# Fitting a minibinder to the helical face of an HPt domain

Water-exposed hydrophobic side chains invite a partner, but covering them can also strip water from neighboring polar groups. This site mixes leucines and phenylalanines with histidines, serines and charged residues, so a binder must accommodate both kinds of chemistry. The target is an HPt domain-containing protein from the TACK group of archaea, and the binder has 67 residues. All structures and binding outcomes here are computational predictions, not experimental measurements.

Target sequence: MSLVSKKETEEFLETLFRNRLTEAERILQQLTEKYPEDSRYLHALRGIYLSYVGEDKDSLLHTIYTNEIHRKNIRKIAEHFKTLEGLLGLNDRFFQAWQTVLSLVDKLPEPQKIKPQQTSYT

Starting binder: SEEERRRAEEIIEEIENLTIEEKQEMSNEELLELARRLAAVEEALAIVTFDRVLAVLISNMLEADQN

A model of the two together, with the target as the first chain:
Amino acid sequence: MSLVSKKETEEFLETLFRNRLTEAERILQQLTEKYPEDSRYLHALRGIYLSYVGEDKDSLLHTIYTNEIHRKNIRKIAEHFKTLEGLLGLNDRFFQAWQTVLSLVDKLPEPQKIKPQQTSYT
Amino acid sequence: SEEERRRAEEIIEEIENLTIEEKQEMSNEELLELARRLAAVEEALAIVTFDRVLAVLISNMLEADQN
Repeated sequence: MSLVSKKETEEFLETLFRNRLTEAERILQQLTEKYPEDSRYLHALRGIYLSYVGEDKDSLLHTIYTNEIHRKNIRKIAEHFKTLEGLLGLNDRFFQAWQTVLSLVDKLPEPQKIKPQQTSYT
Repeated sequence: SEEERRRAEEIIEEIENLTIEEKQEMSNEELLELARRLAAVEEALAIVTFDRVLAVLISNMLEADQN
């Protein structure tokens, strides 16, 4: 059984964040073909692709990169994702993909389409 | 499949009358129920909506941590 790797995830995200949208989509398609049994992982990456391209200010990705409280608490977000996984009854690769993404936040380039906004301190 | 797409559209239509502000006013239990309904739906709008619901849940959990 072959699963999407952390390095492949990093390559996809780096390509996406540098605004190489056609290349990022090609990588996502290639991963989908290479790992037909890892569809839940790719479901998460497709969501990230869609929210980035659509500049969805309400998405988790956008919130992580624009909200200072979120950005400073990535480890806590990862803990909360484990809690949500349990509460939703969805112990699967979707949540593993987000754990991987969260582990890469400090290493990845700044996303070109996501602009910091004035955050609310609440 | 076509039936999965139609079910996704029905779910999404039910929540289209909810603004993001109304979703943010939903209890965590209500948000979890909505997330369960969307979790496996592979339509783009459902994928985006599921992500938004998770974002609200995470924000609520982080806000609770600050108190």

The binder initially lays its fourth helix along the site, with its third helix beside target Leu87 and Leu88. Each round makes substitutions in the incumbent, the best binder so far, and is judged against it. Substitutions come in pairs, so individual causes can only be inferred.

## The middle of helix 4 and the adjoining helix 3

Round 1 combines I58E and S59D, and the calculation strongly disfavors it, finding no reliable pose. In the incumbent, Ile58 nestles among target Leu60, Ile77, His80, Phe81 and Leu84, while Ser59 hydrogen-bonds to target His70. Burying a carboxylate in that largely nonpolar pocket is probably costly.

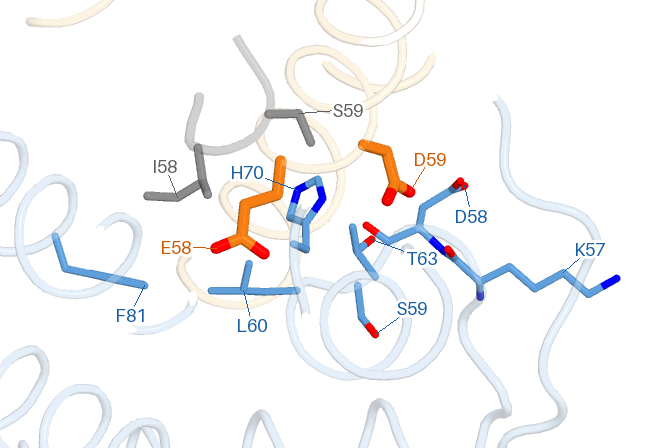
I58E and S59D laid onto the earlier pose near target Leu60, His70 and Phe81, with old side chains gray, new ones orange and target residues blue. These views use one predicted model apiece and draw its polar contacts as dashes; the text goes by what most predictions agree on, which may be fewer bonds.

With L32M and A55D in round 2, predicted binding is greatly reduced. Binder Met32 touches target Leu84 and Leu87, where leucine met Leu87 and Leu88. Binder Asp55 keeps alanine's contact with target Leu60, reaches Ser59 and hydrogen-bonds to Thr63. That bond may not repay the cost of desolvating a charge beside leucine.

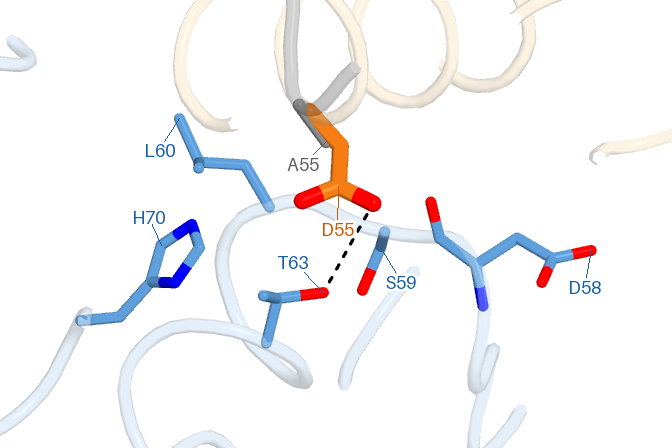
A55D beside target Ser59, Leu60 and Thr63.

Round 3, A39G with Q66M, is disfavored. Binder Gly39 retains the backbone hydrogen bond to target Arg40 but loses alanine's contact with Leu90. Binder Met66, like the glutamine before it, only grazes target Ile69. Glycine's flexibility may destabilize helix 3.

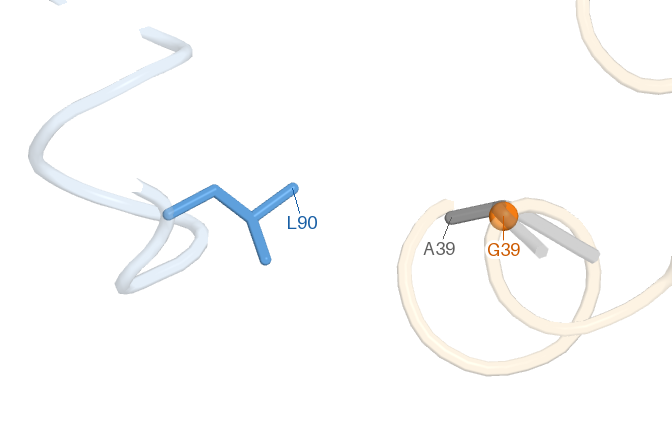
A39G near target Leu90.

R36H and S59T, in round 4, sharply reduce predicted binding. Binder Arg36 lay against target Leu88 and hydrogen-bonded to the Leu87 backbone; histidine bonds to the Leu88 backbone instead. Binder Thr59 preserves the bond to target His70 and adds packing there, while binder Asp51 leaves target Ser59. These modest shifts do not readily explain the drop.

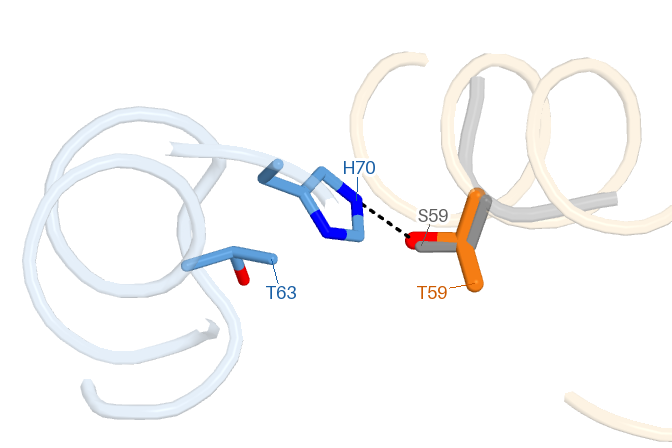
S59T with target Thr63 and His70.

Round 5 pairs R36V with A44P and is heavily disfavored. Binder Val36 still touches target Leu88 but has no side-chain donor for the Leu87 backbone. Binder Pro44, like alanine, merely brushes target Leu50. Farther along, binder Ile58 loses target His80 and Leu84, and binder Met61 loses target Thr83, suggesting that proline may disturb how helix 4 sits.

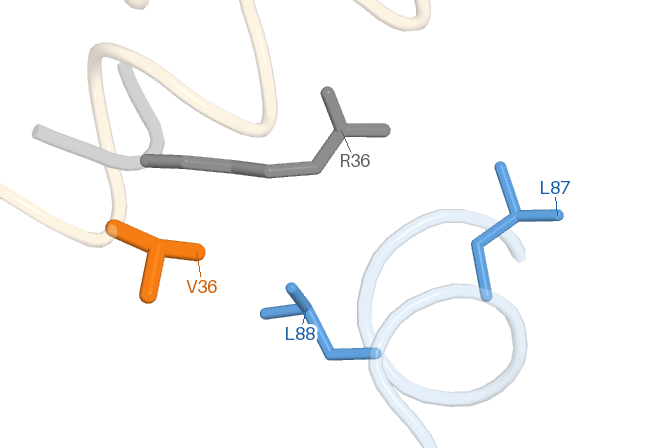
R36V next to target Leu87 and Leu88.

For R52F and I58V in round 6, predicted binding falls steeply. Binder Phe52 stays against target Asp58 but forfeits arginine's salt bridge to Asp56. Binder Val58 holds target Ile77 and Phe81 while losing Leu60, His80 and Leu84. Either the missing charge pair or the underfilled pocket could be responsible.

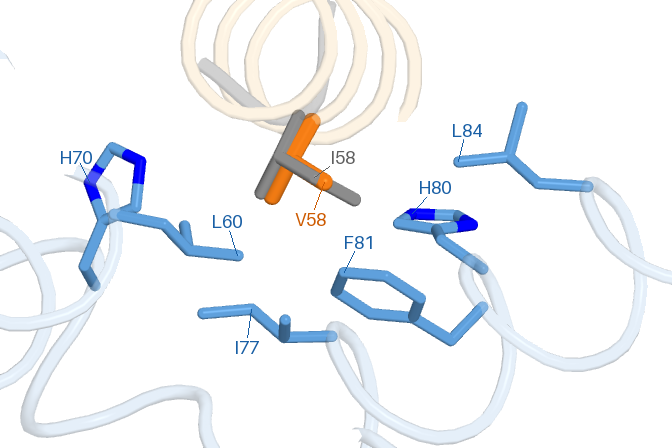
I58V among target Leu60, Ile77, His80, Phe81 and Leu84.

## The leucine patch and the interface margins

Round 7 brings I20V and L32Q, which are strongly disfavored and yield no dependable pose. Binder Ile20 has no persistent target contact in the incumbent, whereas Leu32 rests on target Leu87 and Leu88. A polar amide is probably a poor partner for those leucines, though either change might also affect the binder's fold.

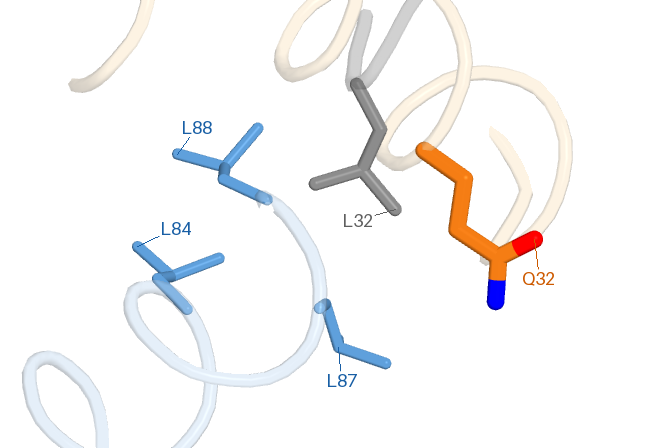
L32Q laid onto the earlier pose by target Leu84, Leu87 and Leu88.

The calculation strongly disfavors L32W with I47R in round 8, again without settling on a pose. Tryptophan may be too bulky where binder Leu32 meets target Leu87 and Leu88. Binder Ile47 lies against target His43, and arginine there would bring positive charge near target Arg46.

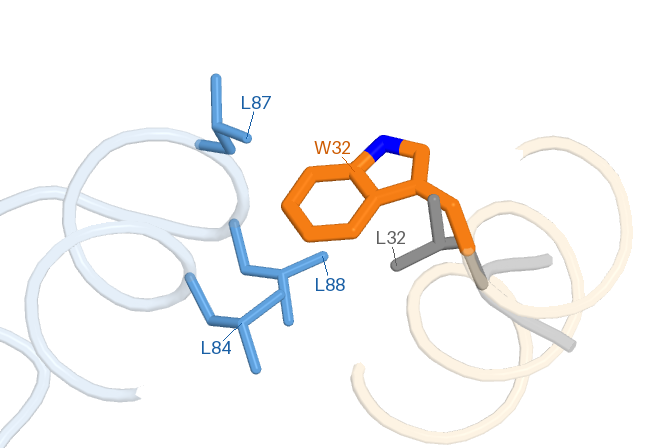
L32W by target Leu84, Leu87 and Leu88.

In round 9, E42S and L57V leave predicted binding much reduced and the pose uncertain. Binder Glu42, in a loop, scarcely meets target His43, and binder Leu57 leans on target Leu84. Such limited contacts explain little, although valine's weaker preference for helices might contribute.

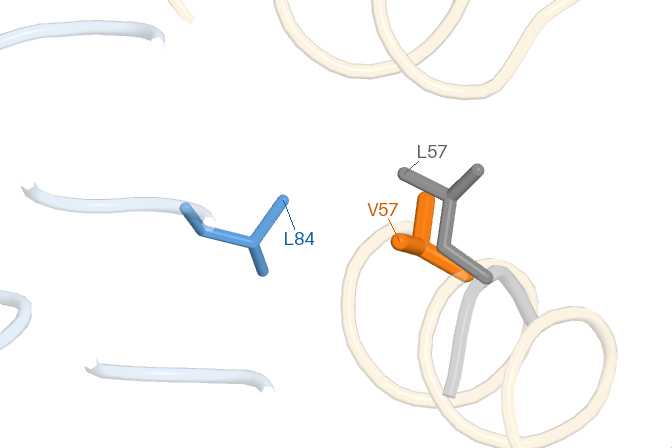
L57V near target Leu84.

Predicted binding is essentially unchanged by A39T and Q66R in round 10, so the incumbent stays. Neither new residue holds a lasting contact. Binder position 39 gives up target Arg40 and Leu90, binder Arg36 loses its bond to target Leu87, and binder Leu57 leaves target Leu84, while binder Leu54 gains target Phe95. The lost contacts appear dispensable or compensated.

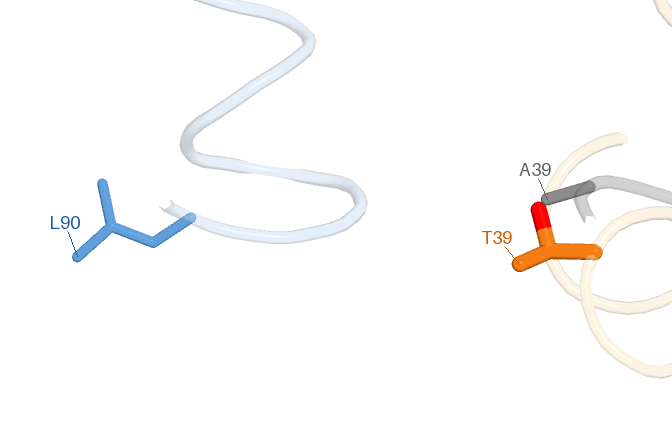
A39T near target Leu90.

## Around the target's phenylalanines

Round 11 introduces A39M and D51Q and is favored by the calculation; both carry forward into the new incumbent. Binder Met39 trades target Arg40 and Leu90 for Leu88 and Phe95. Binder Asp51 touched target Ser59 and bonded to the Leu60 backbone; glutamine instead hydrogen-bonds to target Ser51 and the Gly47 backbone, and lies against Gly47 and Phe94. Binder Leu54 also reaches target Phe95. Longer nonpolar reach and a neutral amide that can donate hydrogen bonds both plausibly help.

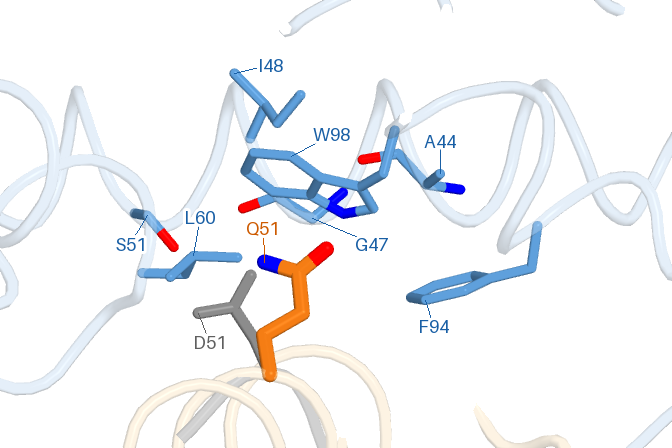
D51Q with target Gly47, Ser51, Leu60 and Phe94.

L54Y with I58K, in round 12, is strongly disfavored, and no credible pose emerges. Binder Leu54 sits against target Phe94 and Phe95, where tyrosine would add bulk and a hydroxyl. Lysine puts charge into the pocket that binder Ile58 fills. With round 1, this suggests that neither sign of charge suits it.

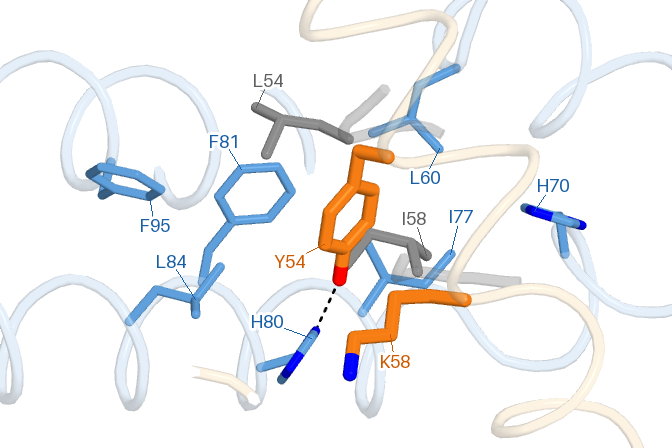
L54Y and I58K near target Leu60, Ile77, Phe81, Leu84 and Phe95.

Round 13 makes L54I and L62I, and predicted binding is improved, so both join the incumbent. Binder Ile54 touches target Phe81 and Leu84 as well as Phe94 and Phe95. Binder Ile62 keeps leucine's partners, target His70, Lys76, Ile77 and His80. Binder Phe50, Leu57 and Gln66 gain target Phe95, Leu84 and Ile69 respectively, although binder Gln51 leaves target Phe94. Side-chain volume is unchanged, so better shape matching is a likely explanation.

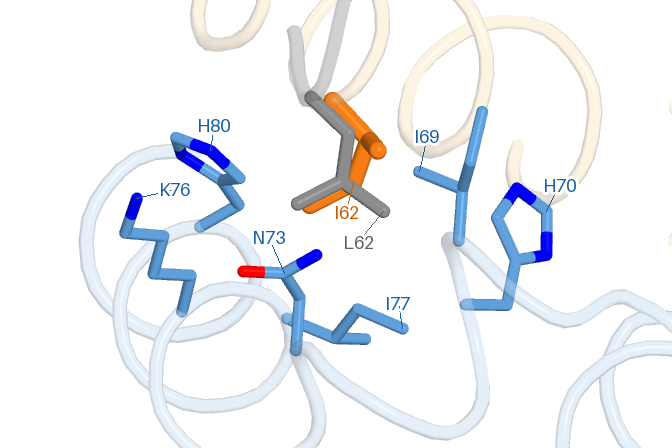
L62I among target His70, Lys76, Ile77 and His80.

## Along helix 4 and its neighbors

A large reduction in predicted binding follows I47K and I62Y in round 14. Binder Ile47 lay against target His43 and Arg46; lysine hardly reaches His43, perhaps repelled by the arginine. Binder Tyr62 gains target Ile69 and a hydrogen bond to Asn73 but abandons Ile77 and His80, suggesting that its ring fits poorly in isoleucine's place.

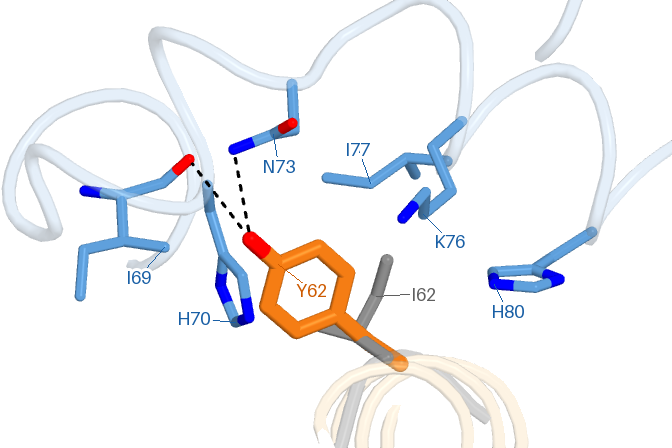
I62Y with target Ile69, Asn73, Ile77 and His80.

Round 15, A44M with I47L, is disfavored. Binder Met44 reaches target His43 and Arg46, where alanine only skimmed His43, and binder Leu47 adds target Gly47 to isoleucine's partners. Meanwhile binder Ile54 loses target Phe94. Extra bulk at this end may compromise the central fit.

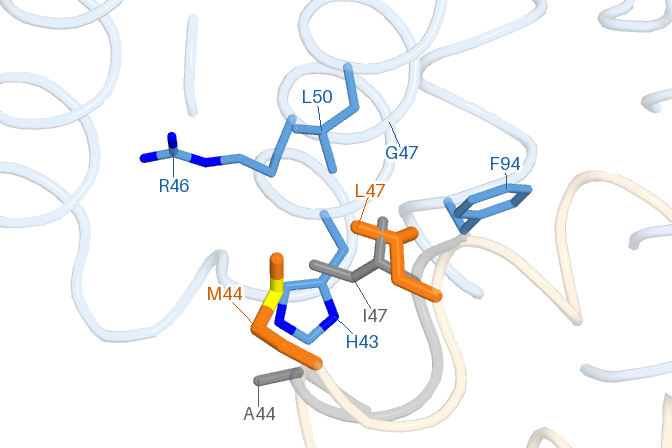
A44M and I47L beside target His43, Arg46 and Gly47.

R36F and L57A reduce predicted binding in round 16. Binder Phe36 keeps target Leu88 and adds Arg40 and Phe95, but binder Ala35 and Met39 lose Leu88, so the ring may displace its neighbors. Binder Ala57 still touches target Leu84, with less nonpolar surface than leucine offers.

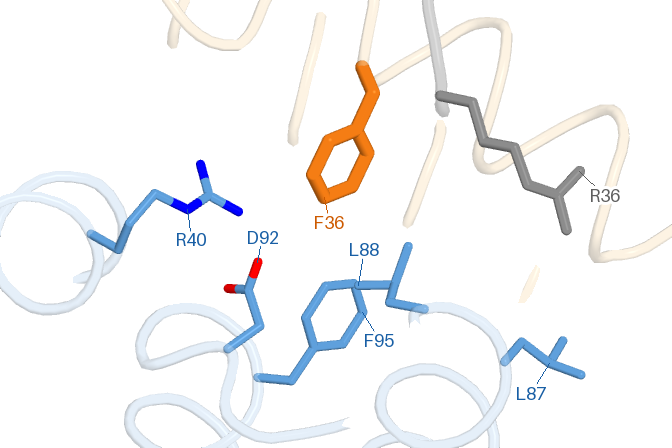
R36F among target Arg40, Leu88 and Phe95.

Round 17 tries E43T with the reversion Q51D and is strongly disfavored. Binder Thr43 loses glutamate's contacts with target Arg40 and His43. Binder Asp51 returns to the target Leu60 backbone, giving up Gly47 and Ser51. Binder Ile54 also leaves target Phe94 and Phe95. This supports glutamine at 51, though removing an acid beside arginine could matter too.

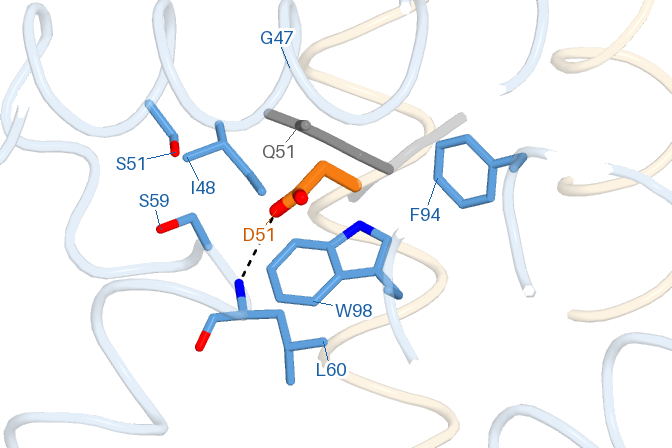
Q51D with target Gly47, Ser51 and Leu60.

With F50H and I54V in round 18, predicted binding is greatly reduced. Binder His50 keeps target Phe94 but exchanges Phe95 for His43. Binder Val54 retains target Phe81 and Phe94 and loses Leu84 and Phe95. A more polar ring and a shorter side chain probably cover this hydrophobic patch less well.

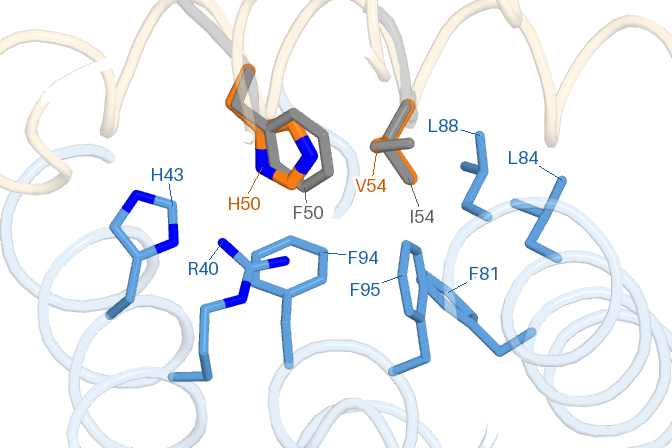
F50H and I54V by target His43, Phe81, Leu84, Phe94 and Phe95.

## What the site asks of a binder

The best design is that of round 13, carrying A39M, D51Q, L54I and L62I. It is strongly favored over the start, and its interface is modelled with confidence.

Final binder: SEEERRRAEEIIEEIENLTIEEKQEMSNEELLELARRLMAVEEALAIVTFQRVIAVLISNMIEADQN

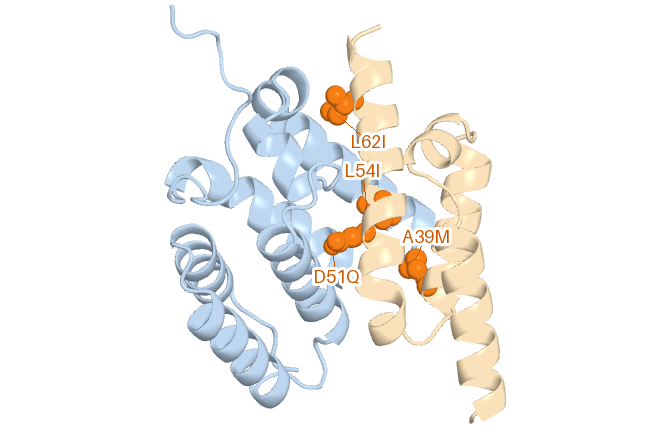
The final complex, with the target pale blue, the binder pale orange and side chains that differ from the start as orange spheres.

The predictions favor a nonpolar stripe on binder helix 4: Phe50 against target Phe94 and Phe95, isoleucines at 54 and 58 around target Phe81 and Leu84, and Met61 and Ile62 beside target His80. Binder Leu32 and Met39 cover target Leu88, and binder Ile47 meets target His43 and Arg46.

Around this core, the favored design places a neutral amide, Gln51, by target Gly47 and Ser51. It also keeps Arg52 paired with target Asp56, Asp65 bonded to target His80, and Glu43 beside target Arg40.

Allowing for the paired substitutions, the predictions argue against charge at binder positions 47, 55 and 58, shrinking 54 or 58 to valine, large rings at 32, 54 or 62, and proline or glycine at the helical positions tried. They appear to reward a close fit in the hydrophobic center more than added contacts at its rim.